Side-chain changes in a minibinder against a Hyphomicrobiales nucleotidyltransferase domain-containing protein

The starting design is a helical minibinder of 85 residues, modelled against a nucleotidyltransferase domain-containing protein from Hyphomicrobiales. All structures and binding effects described here come from computation rather than experiment.

Target sequence: MTEREGLTPKAAAAAWRPPTEQEVERDLAAFAALVRETLGGHVEGVYLFGSRARGDNHPDSDADVAVVVDDETARRHGLETELVELAFDILLSGKTVIEPFLVPLSGWFDPDLQHNQYLGRAMKRDGRAVS

Starting design: MKKFFPDELDPEQIKELVEVIKEIPNAQAFFIAKELSEHVSKETLKKIIDELKEILPEDVDSEEEERYLEYYILFLNKALEKKNQ

A model of the two together, with the target as the first chain:
Amino acid sequence: MTEREGLTPKAAAAAWRPPTEQEVERDLAAFAALVRETLGGHVEGVYLFGSRARGDNHPDSDADVAVVVDDETARRHGLETELVELAFDILLSGKTVIEPFLVPLSGWFDPDLQHNQYLGRAMKRDGRAVS
Amino acid sequence: MKKFFPDELDPEQIKELVEVIKEIPNAQAFFIAKELSEHVSKETLKKIIDELKEILPEDVDSEEEERYLEYYILFLNKALEKKNQ
């Protein structure tokens, strides 16, 4: 049923190519800029972590990004979803699938305060700043 | 200039498309979402979104898969909003 003119979803899937390192860096910088534009002075830092930060990622890996904000801002309802929406704005104009994580500043400095302590430790171990 | 999708899709084509989206890795699925947003009409994109919403409760095995499909639908809605500008 894919023989109709122009409908080739499997061909589109097979034509996909992972973003280059340069495209990932550009998309990450754009995401960080968009986050800072949206949240202003509440943003304490934006950090790439996980496999792409370590350089042991698969080409199809998401880019895991910690968005660190002051503790009061971290309590805003809907902010996690808002970060996903900003990541999607980047994906619409770029190539990188960014998975954002909202991180209160207190949990950034003390991973034992994060709900997922192992994830918090990974951020501190592997994280590098996104300009 | 290679197009993977025409401007309009009929209901059978939309159902087939949705089946493929469910079976492929996430990165490929989001690439397809971008191709759809750039090439199909606003009306067809709305129909694709509607079809995804109808199968979501019946065809997912886990909360993780359900959340993924919700984010995929969210992405398509953002793309649709851009077409309206």
């Amino acid at each position: 049923m894919t023989e109709r003119e122009g409908l080739t979803p499997k061909a589109a899937a097979a034509a996909w190519r992972p973003p280059t390192e340069q495209e990932v860096e550009r998309d990450l910088a754009a995401f960080a800029a968009l986050v800072r534009e949206t949240l202003g002075g509440h943003v304490e830092g934006v950090y790439l972590f996980g496999s792409r930060a370590r350089g042991d990622n698969h080409p199809d890996s998401d880019a895991d990004v910690a968005v660190v904000v002051d503790d009061e801002t971290a309590r805003r309802h809907g902010l996690e979803t808002e970060l996903v929406e900003l990541a999607f704005d980047i994906l619409l104009s770029g190539k990188t699938v960014i998975e954002p994580f909202l991180v209160p500043l207190s949990g950034w400095f003390d991973p034992d305060l994060q709900h997922n302590q192992y994830l918090g430790r990974a951020m501190k171990r592997d994280g590098r700043a996104v300009s | 200039m290679k197009k993977f999708f025409p401007d309009e899709l009929d209901p059978e084509q939309i159902k087939e498309l949705v089946e493929v989206i469910k079976e492929i890795p996430n990165a490929q699925a989001f690439f397809i979402a971008k191709e759809l947003s750039e090439h199909v009409s606003k009306e067809t994109l709305k129909k694709i979104i509607d079809e995804l919403k109808e199968i979501l409760p019946e065809d997912v095995d886990s909360e993780e898969e359900e959340r993924y499909l919700e984010y995929y639908i969210l992405f398509l809605n953002k793309a649709l909003e851009k077409k309206n500008q």

The binder covers two patches. Its Phe4, Phe5, Leu17, Val20, Ala27, Gln28 and Phe31 surround the target's alanine-rich stretch from Pro9 to Trp16. Its Phe30, Tyr71, Leu74 and Phe75 lie against the target helix bearing Val84, Phe88, Leu91 and Leu92. Near the end of that helix, binder Lys34 hydrogen-bonds to the backbone, and binder Lys78 forms a salt bridge with target Asp89.

The first variant, K34L, is predicted to impair binding. In the binder's second helix, Lys34 hydrogen-bonds to the backbone of target Leu91 and Gly94. Leucine touches Leu91 and Leu92 but cannot donate those bonds, and the extra nonpolar contact apparently does not compensate. The bond from binder Gln28 to the target's Ala13 backbone also disappears.

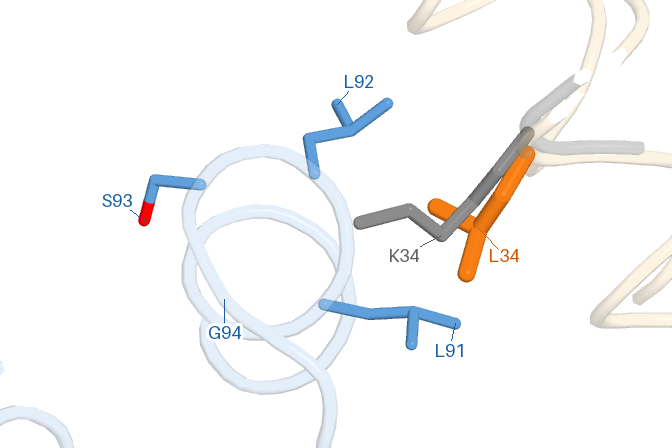
K34L beside target Leu91, Leu92 and Gly94, with the old side chain in gray, the new one in orange and target residues in blue. Throughout, dashed lines are the polar contacts of just the one model drawn; the text goes by what most predictions agree on, which may be fewer bonds.

K34Q is predicted to stabilize the complex. Glutamine keeps the bonds to the target's Leu91 and Gly94 backbone, although binder Lys82 loses touch with Leu92. A neutral amide may satisfy the carbonyls at this helix end at a lower desolvation cost than a charged amine. The change is carried forward.

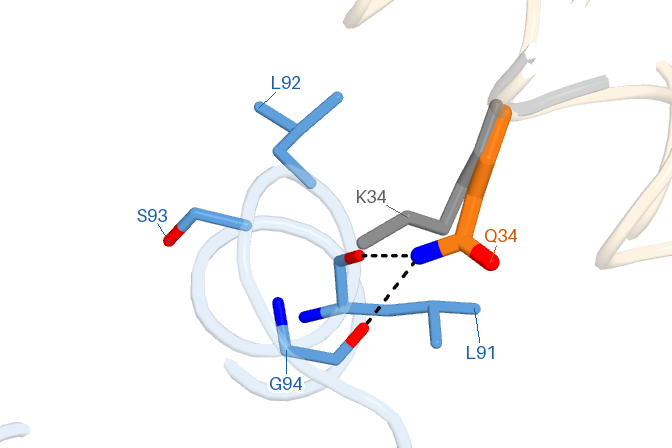
K34Q near target Leu91 and Gly94.

With Q34Y, the modelled interface deteriorates sharply from the best design so far. Tyrosine touches target Leu92 and makes neither backbone bond. Binder Tyr71 and Leu74 lose contact with target Phe88 and Glu85 respectively, and binder Glu64 comes close to the like-charged target Glu99. The ring probably fits poorly and disturbs its surroundings.

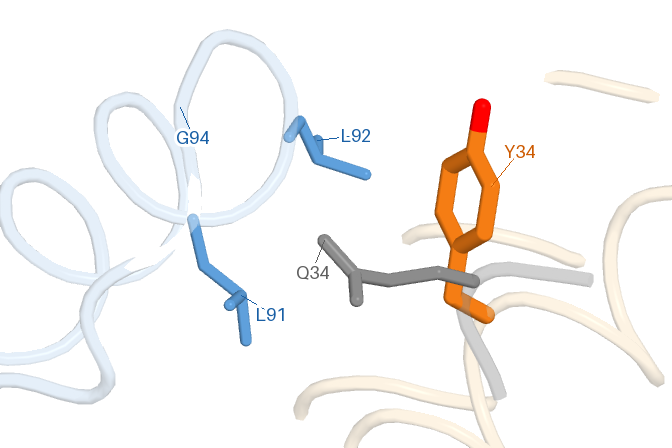
Q34Y near target Leu91, Leu92 and Gly94.

F4A+F5M+A27L+Y71F is expected to reduce affinity greatly. In the binder's N-terminal loop, Ala4 gives up the phenylalanine's cover of target Ala11, Ala12 and Ala15, making a backbone bond to Leu7 instead, while Met5 only grazes Leu7 and Ala12. Leu27 reaches further, to target Ser61 and Val97, but Phe71 loses Val84 and scarcely meets Phe88. Thinner packing on both patches is a plausible cause, though no single change can be blamed.

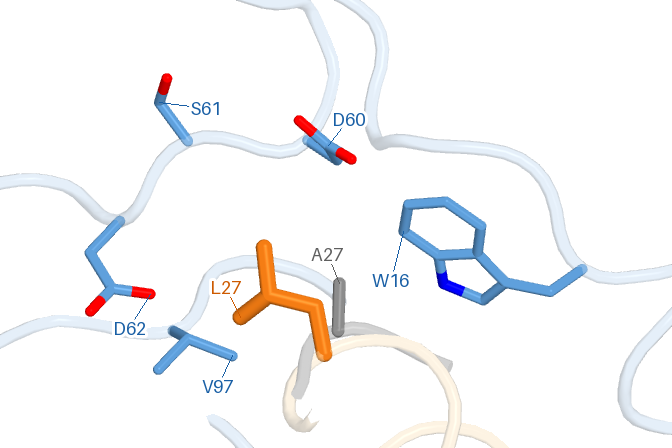
A27L among target Trp16, Asp60, Ser61 and Val97.

F4Y+A27M+Y71W+F75W is predicted to be strongly deleterious. All the enlarged side chains keep their partners. Tyr4 adds a backbone bond to target Thr8, Met27 extends to Pro19, Ser61, Thr96 and Val97, and Trp71 reaches Glu99. Binder Gln28 loses its bond to Ala13 and Lys78 its contact with Glu85. Crowding is possible, but the contacts do not clearly explain so large a drop.

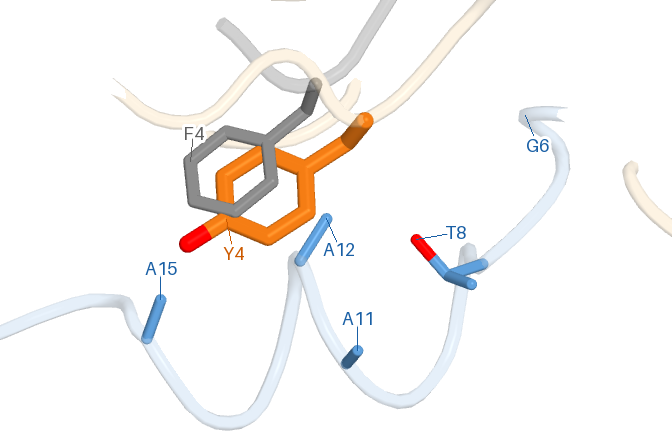
F4Y beside target Thr8, Ala11, Ala12 and Ala15.

F30Y is predicted to improve binding. Like the phenylalanine, this second-helix tyrosine rests against target Phe88, Leu91 and Val97, and its hydroxyl makes no evident hydrogen bond to the target. Binder Lys78 gains contact with Phe88, while Gln28 loses its bond to Ala13, which thus seems dispensable. The source of the gain is unclear. Tyr30 joins Gln34 in the best design so far.

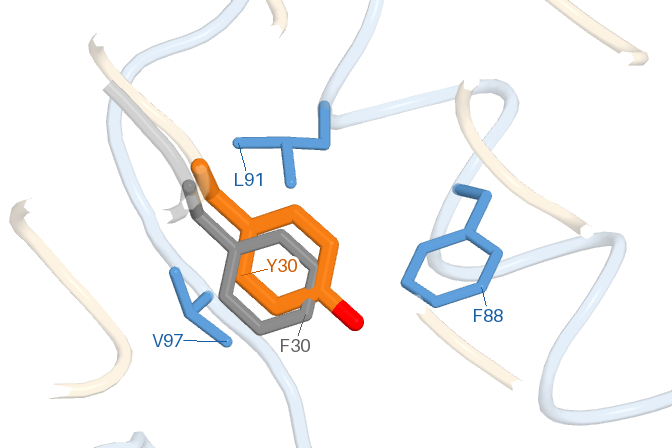
F30Y against target Phe88, Leu91 and Val97.

A27P is predicted to be neutral and is not kept. Proline meets target Trp16 and Asp60 just as alanine does, and binder Ile24 gains contact with Ala13. Proline is compact and often tolerated in the first turn of a helix, which may explain its fit here.

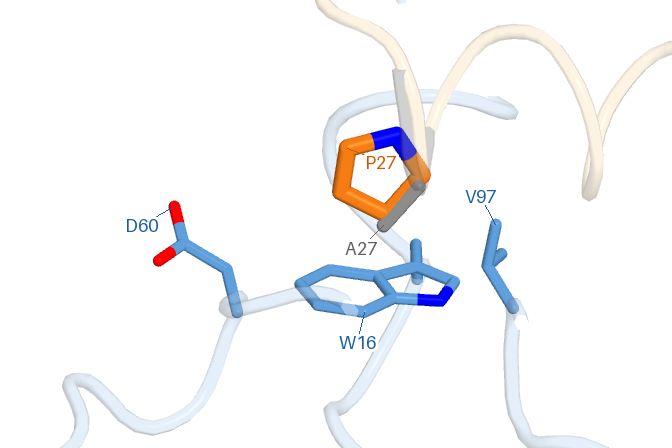
A27P near target Trp16 and Asp60.

F4M is expected to leave affinity about the same, so Phe4 stays. Methionine retains target Ala12 but lets go of Ala11 and Ala15. New contacts elsewhere, including binder Pro25 with target Asp60 and binder Ile32 with target Ala13, may offset this. The loop does not appear to need a ring at this position.

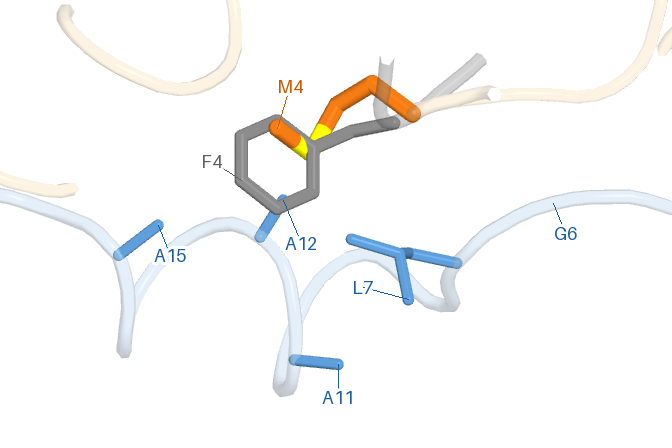
F4M beside target Ala11, Ala12 and Ala15.

The modelled interface is little affected by V20A, which is set aside. In the binder's first helix, alanine still touches target Pro9 but no longer reaches Lys10. Binder Ile24 also comes into contact with Pro9, perhaps making up for the smaller side chain.

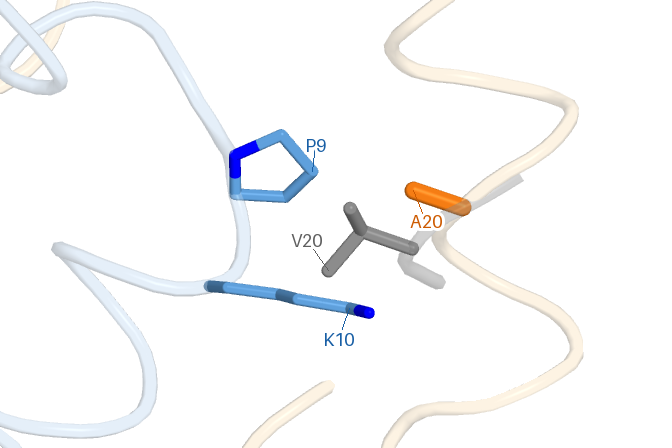
V20A next to target Pro9 and Lys10.

K3Q+F4L+F5L+K78Y is predicted to destabilize the complex. Binder position 3 remains peripheral, Leu4 keeps only target Ala12, and Leu5 preserves the contacts with Pro9 and Ala12. In the fourth helix, Tyr78 replaces the salt bridge to target Asp89 with a hydrogen bond and reaches Leu92. Binder Tyr30 loses Phe88 and Leu74 loses Glu85. The new ring may unsettle this patch, but its effect cannot be separated from the loop changes.

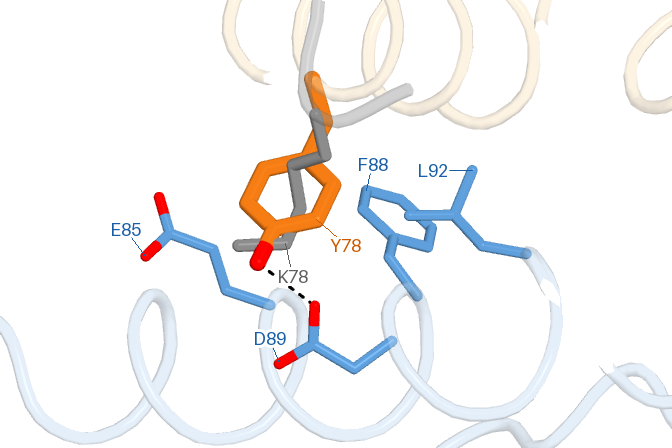
K78Y among target Glu85, Phe88, Asp89 and Leu92.

E16G is predicted to have little effect on binding and is not adopted. The first-helix glutamate leans against target Pro9, which glycine only brushes. That contact probably contributes little.

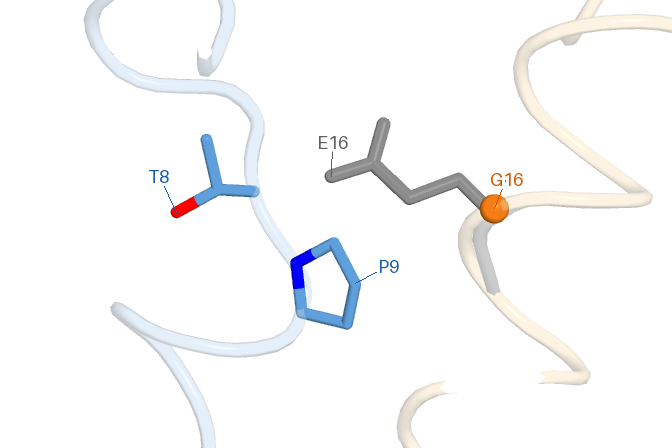
E16G near target Thr8 and Pro9.

K22R+N26K+Q28V+E58N is expected to enhance affinity. Binder positions 22 and 58 make no lasting contact with the target before or after. Lys26 gives up the asparagine's hydrogen bond to target Asp62 and only skims it, while Val28 takes over the glutamine's contacts with Ala13 and Trp16. Binder Pro25 gains target Asp60, and Ile32 moves from Pro9 to Ala13. Valine may suit its nonpolar partners better, and a more positive binder may complement nearby acidic residues, but neither effect is isolated. The whole set is carried forward.

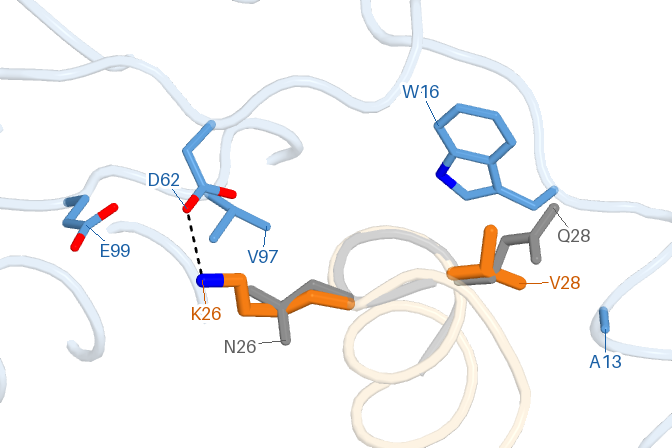
Q28V and N26K near target Ala13, Trp16 and Asp62.

Against this new best design so far, K3L+F4H+D7R+Y71W is predicted to impair binding. The binder shifts on the target. Leu3 settles against target Leu7, Pro9 and Ala12, His4 leaves the alanines for glancing contacts with Glu5, Gly6 and Leu7, and Arg7 stays clear of the target. Trp71 keeps Val84 but trades Phe88 for Glu99 and Pro100. Binder Phe5 loses Ala12, and Glu16 and Val20 lose Pro9. The rearranged packing seems a poor substitute, whichever change drives it.

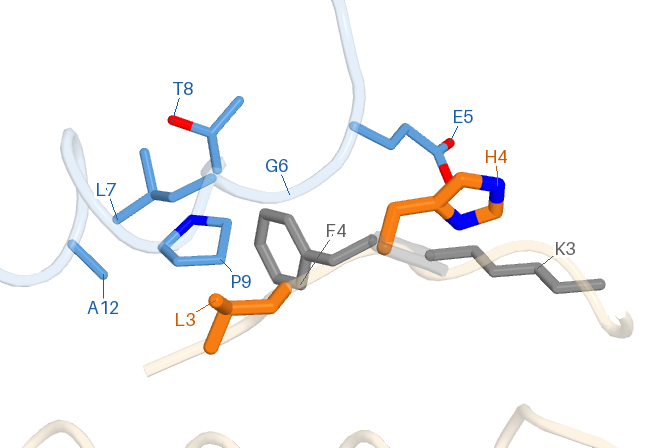
F4H and K3L near target Leu7, Pro9 and Ala12, with the old binder laid onto the new pose.

E16D is predicted to be neutral, and Glu16 remains. The shorter aspartate falls out of contact with target Pro9, again suggesting that this contact matters little.

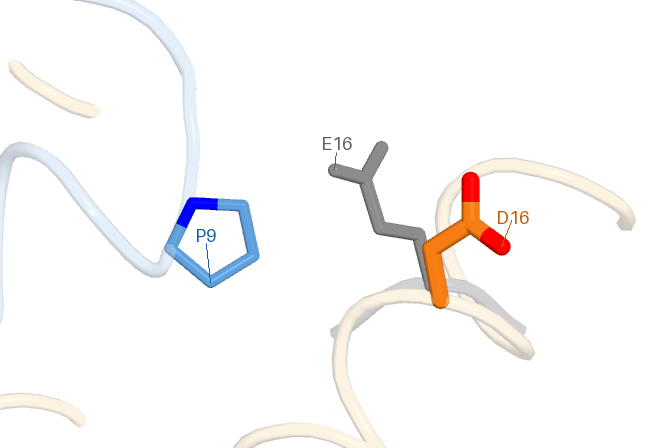
E16D near target Pro9.

With K3S, the modelled interface holds about level, and the change is not kept. Binder Lys3 only grazes target Leu7 and serine has no persistent partner, so there is presumably little to lose.

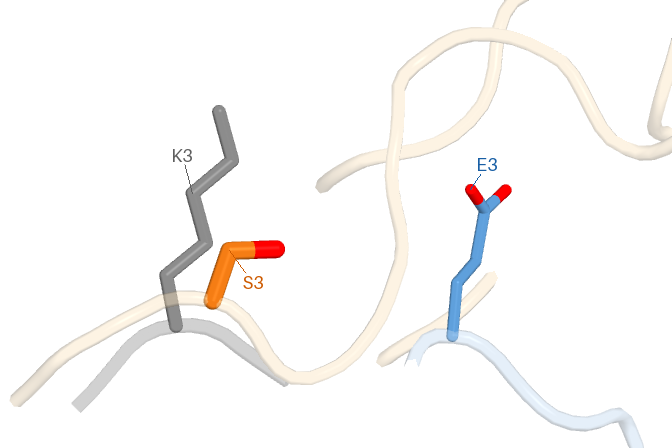
K3S near target Glu3.

E16R is expected to make no real difference to affinity and is passed over. Arginine loses the contact with target Pro9 and finds no replacement. Since removing, shortening and reversing the charge of this side chain all give similar results, it probably lies at the margin of the interface.

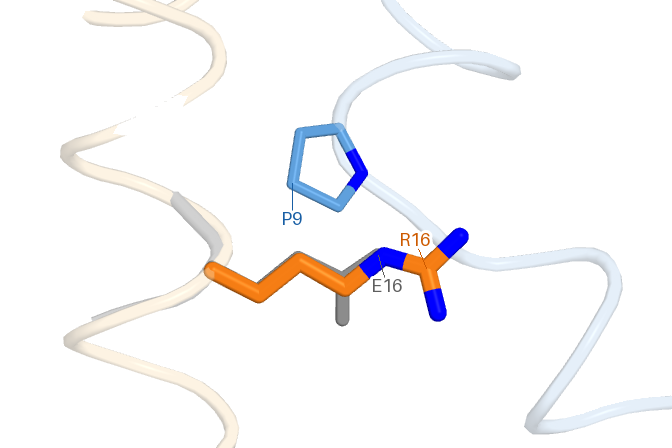
E16R near target Pro9.

Y71H is predicted to neither stabilize nor destabilize the complex, so Tyr71 stays. The smaller ring in the binder's fourth helix still meets target Val84 and Phe88, which may be all this position needs to do.

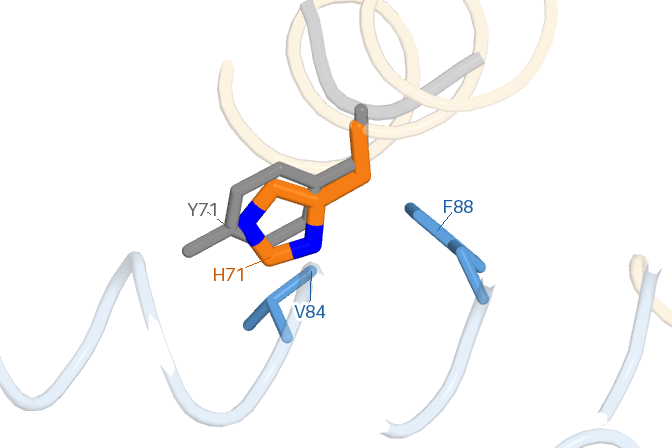
Y71H against target Val84 and Phe88.

K78M is predicted to be neutral and is not carried forward. Methionine gives up the salt bridge but lies along target Glu85, Phe88 and Asp89. This suggests that a slender, flexible chain can do the lysine's job without its charge.

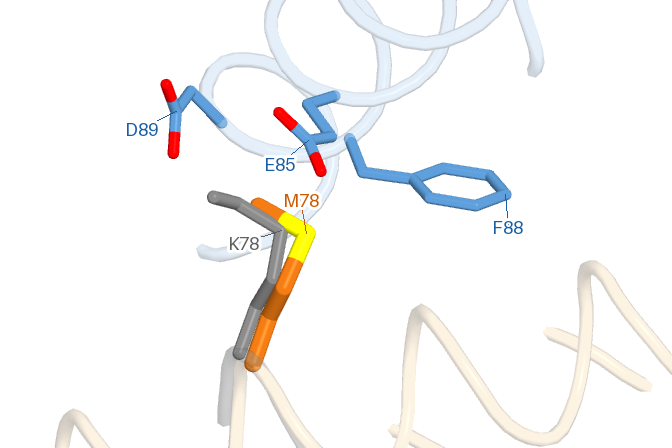
K78M beside target Glu85, Phe88 and Asp89.

K78F is predicted to impair binding severely. Phenylalanine touches target Glu85, Phe88, Asp89 and Leu92, while binder Leu74 loses Glu85, as it does in the variant containing Tyr78. Because methionine is tolerated, the missing salt bridge is unlikely to be the whole reason. More probably, a rigid ring fits badly beside the acidic residues and disturbs neighbouring packing.

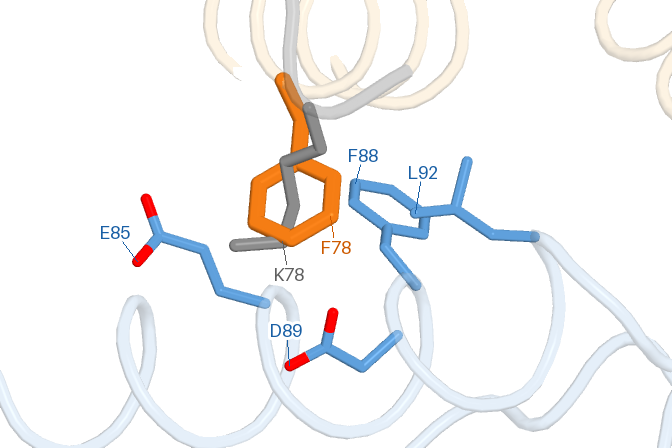
K78F among target Glu85, Phe88, Asp89 and Leu92.

The best design overall carries K22R+N26K+Q28V+F30Y+Q34+E58N in the sense that its Gln34 comes from K34Q and the rest from the two later adopted variants. It is predicted to bind far better than the starting design, with a confidently modelled interface that also includes a salt bridge from binder Asp10 to target Arg4.

Final design: MKKFFPDELDPEQIKELVEVIREIPKAVAYFIAQELSEHVSKETLKKIIDELKEILPNDVDSEEEERYLEYYILFLNKALEKKNQ

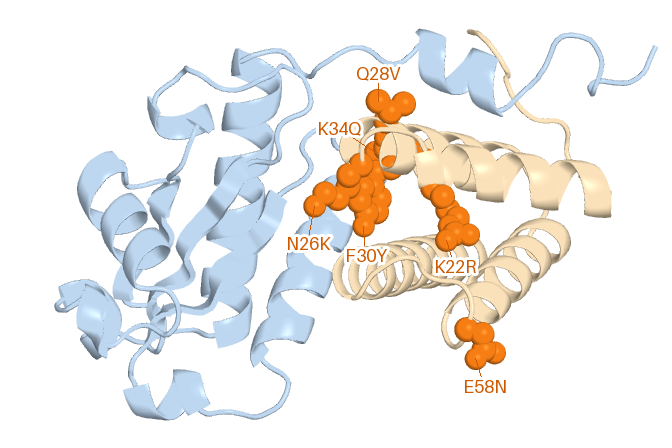
The final complex, with the target in pale blue, the binder in pale orange and side chains that differ from the start as orange spheres.

The predictions favor a binder that covers both patches closely. Around target Pro9 to Trp16, the interface is carried by nonpolar side chains at binder positions 4, 5, 17, 20, 28, 31 and 32, with compact alanine or proline at 27. Methionine at 4 and alanine at 20 are tolerated. Around target Phe88 and Leu91, the favored arrangement has tyrosine at 30, tyrosine or histidine at 71, and Leu74 and Phe75, the last two never varied alone. Position 34 calls for a flexible hydrogen-bond donor to the backbone of target Leu91 and Gly94, with glutamine preferred over lysine. Position 78 calls for a slender chain such as lysine or methionine, while position 16 accepts varied side chains and position 3 tolerates serine.

The clearest things to avoid are leucine or tyrosine at 34 and phenylalanine at 78. Larger residues at 27, tryptophan at 71 or 75, and extensive changes to the N-terminal loop also merit caution, though they appear only in combined variants. Against this target, added bulk and extra contacts do not by themselves improve predicted binding.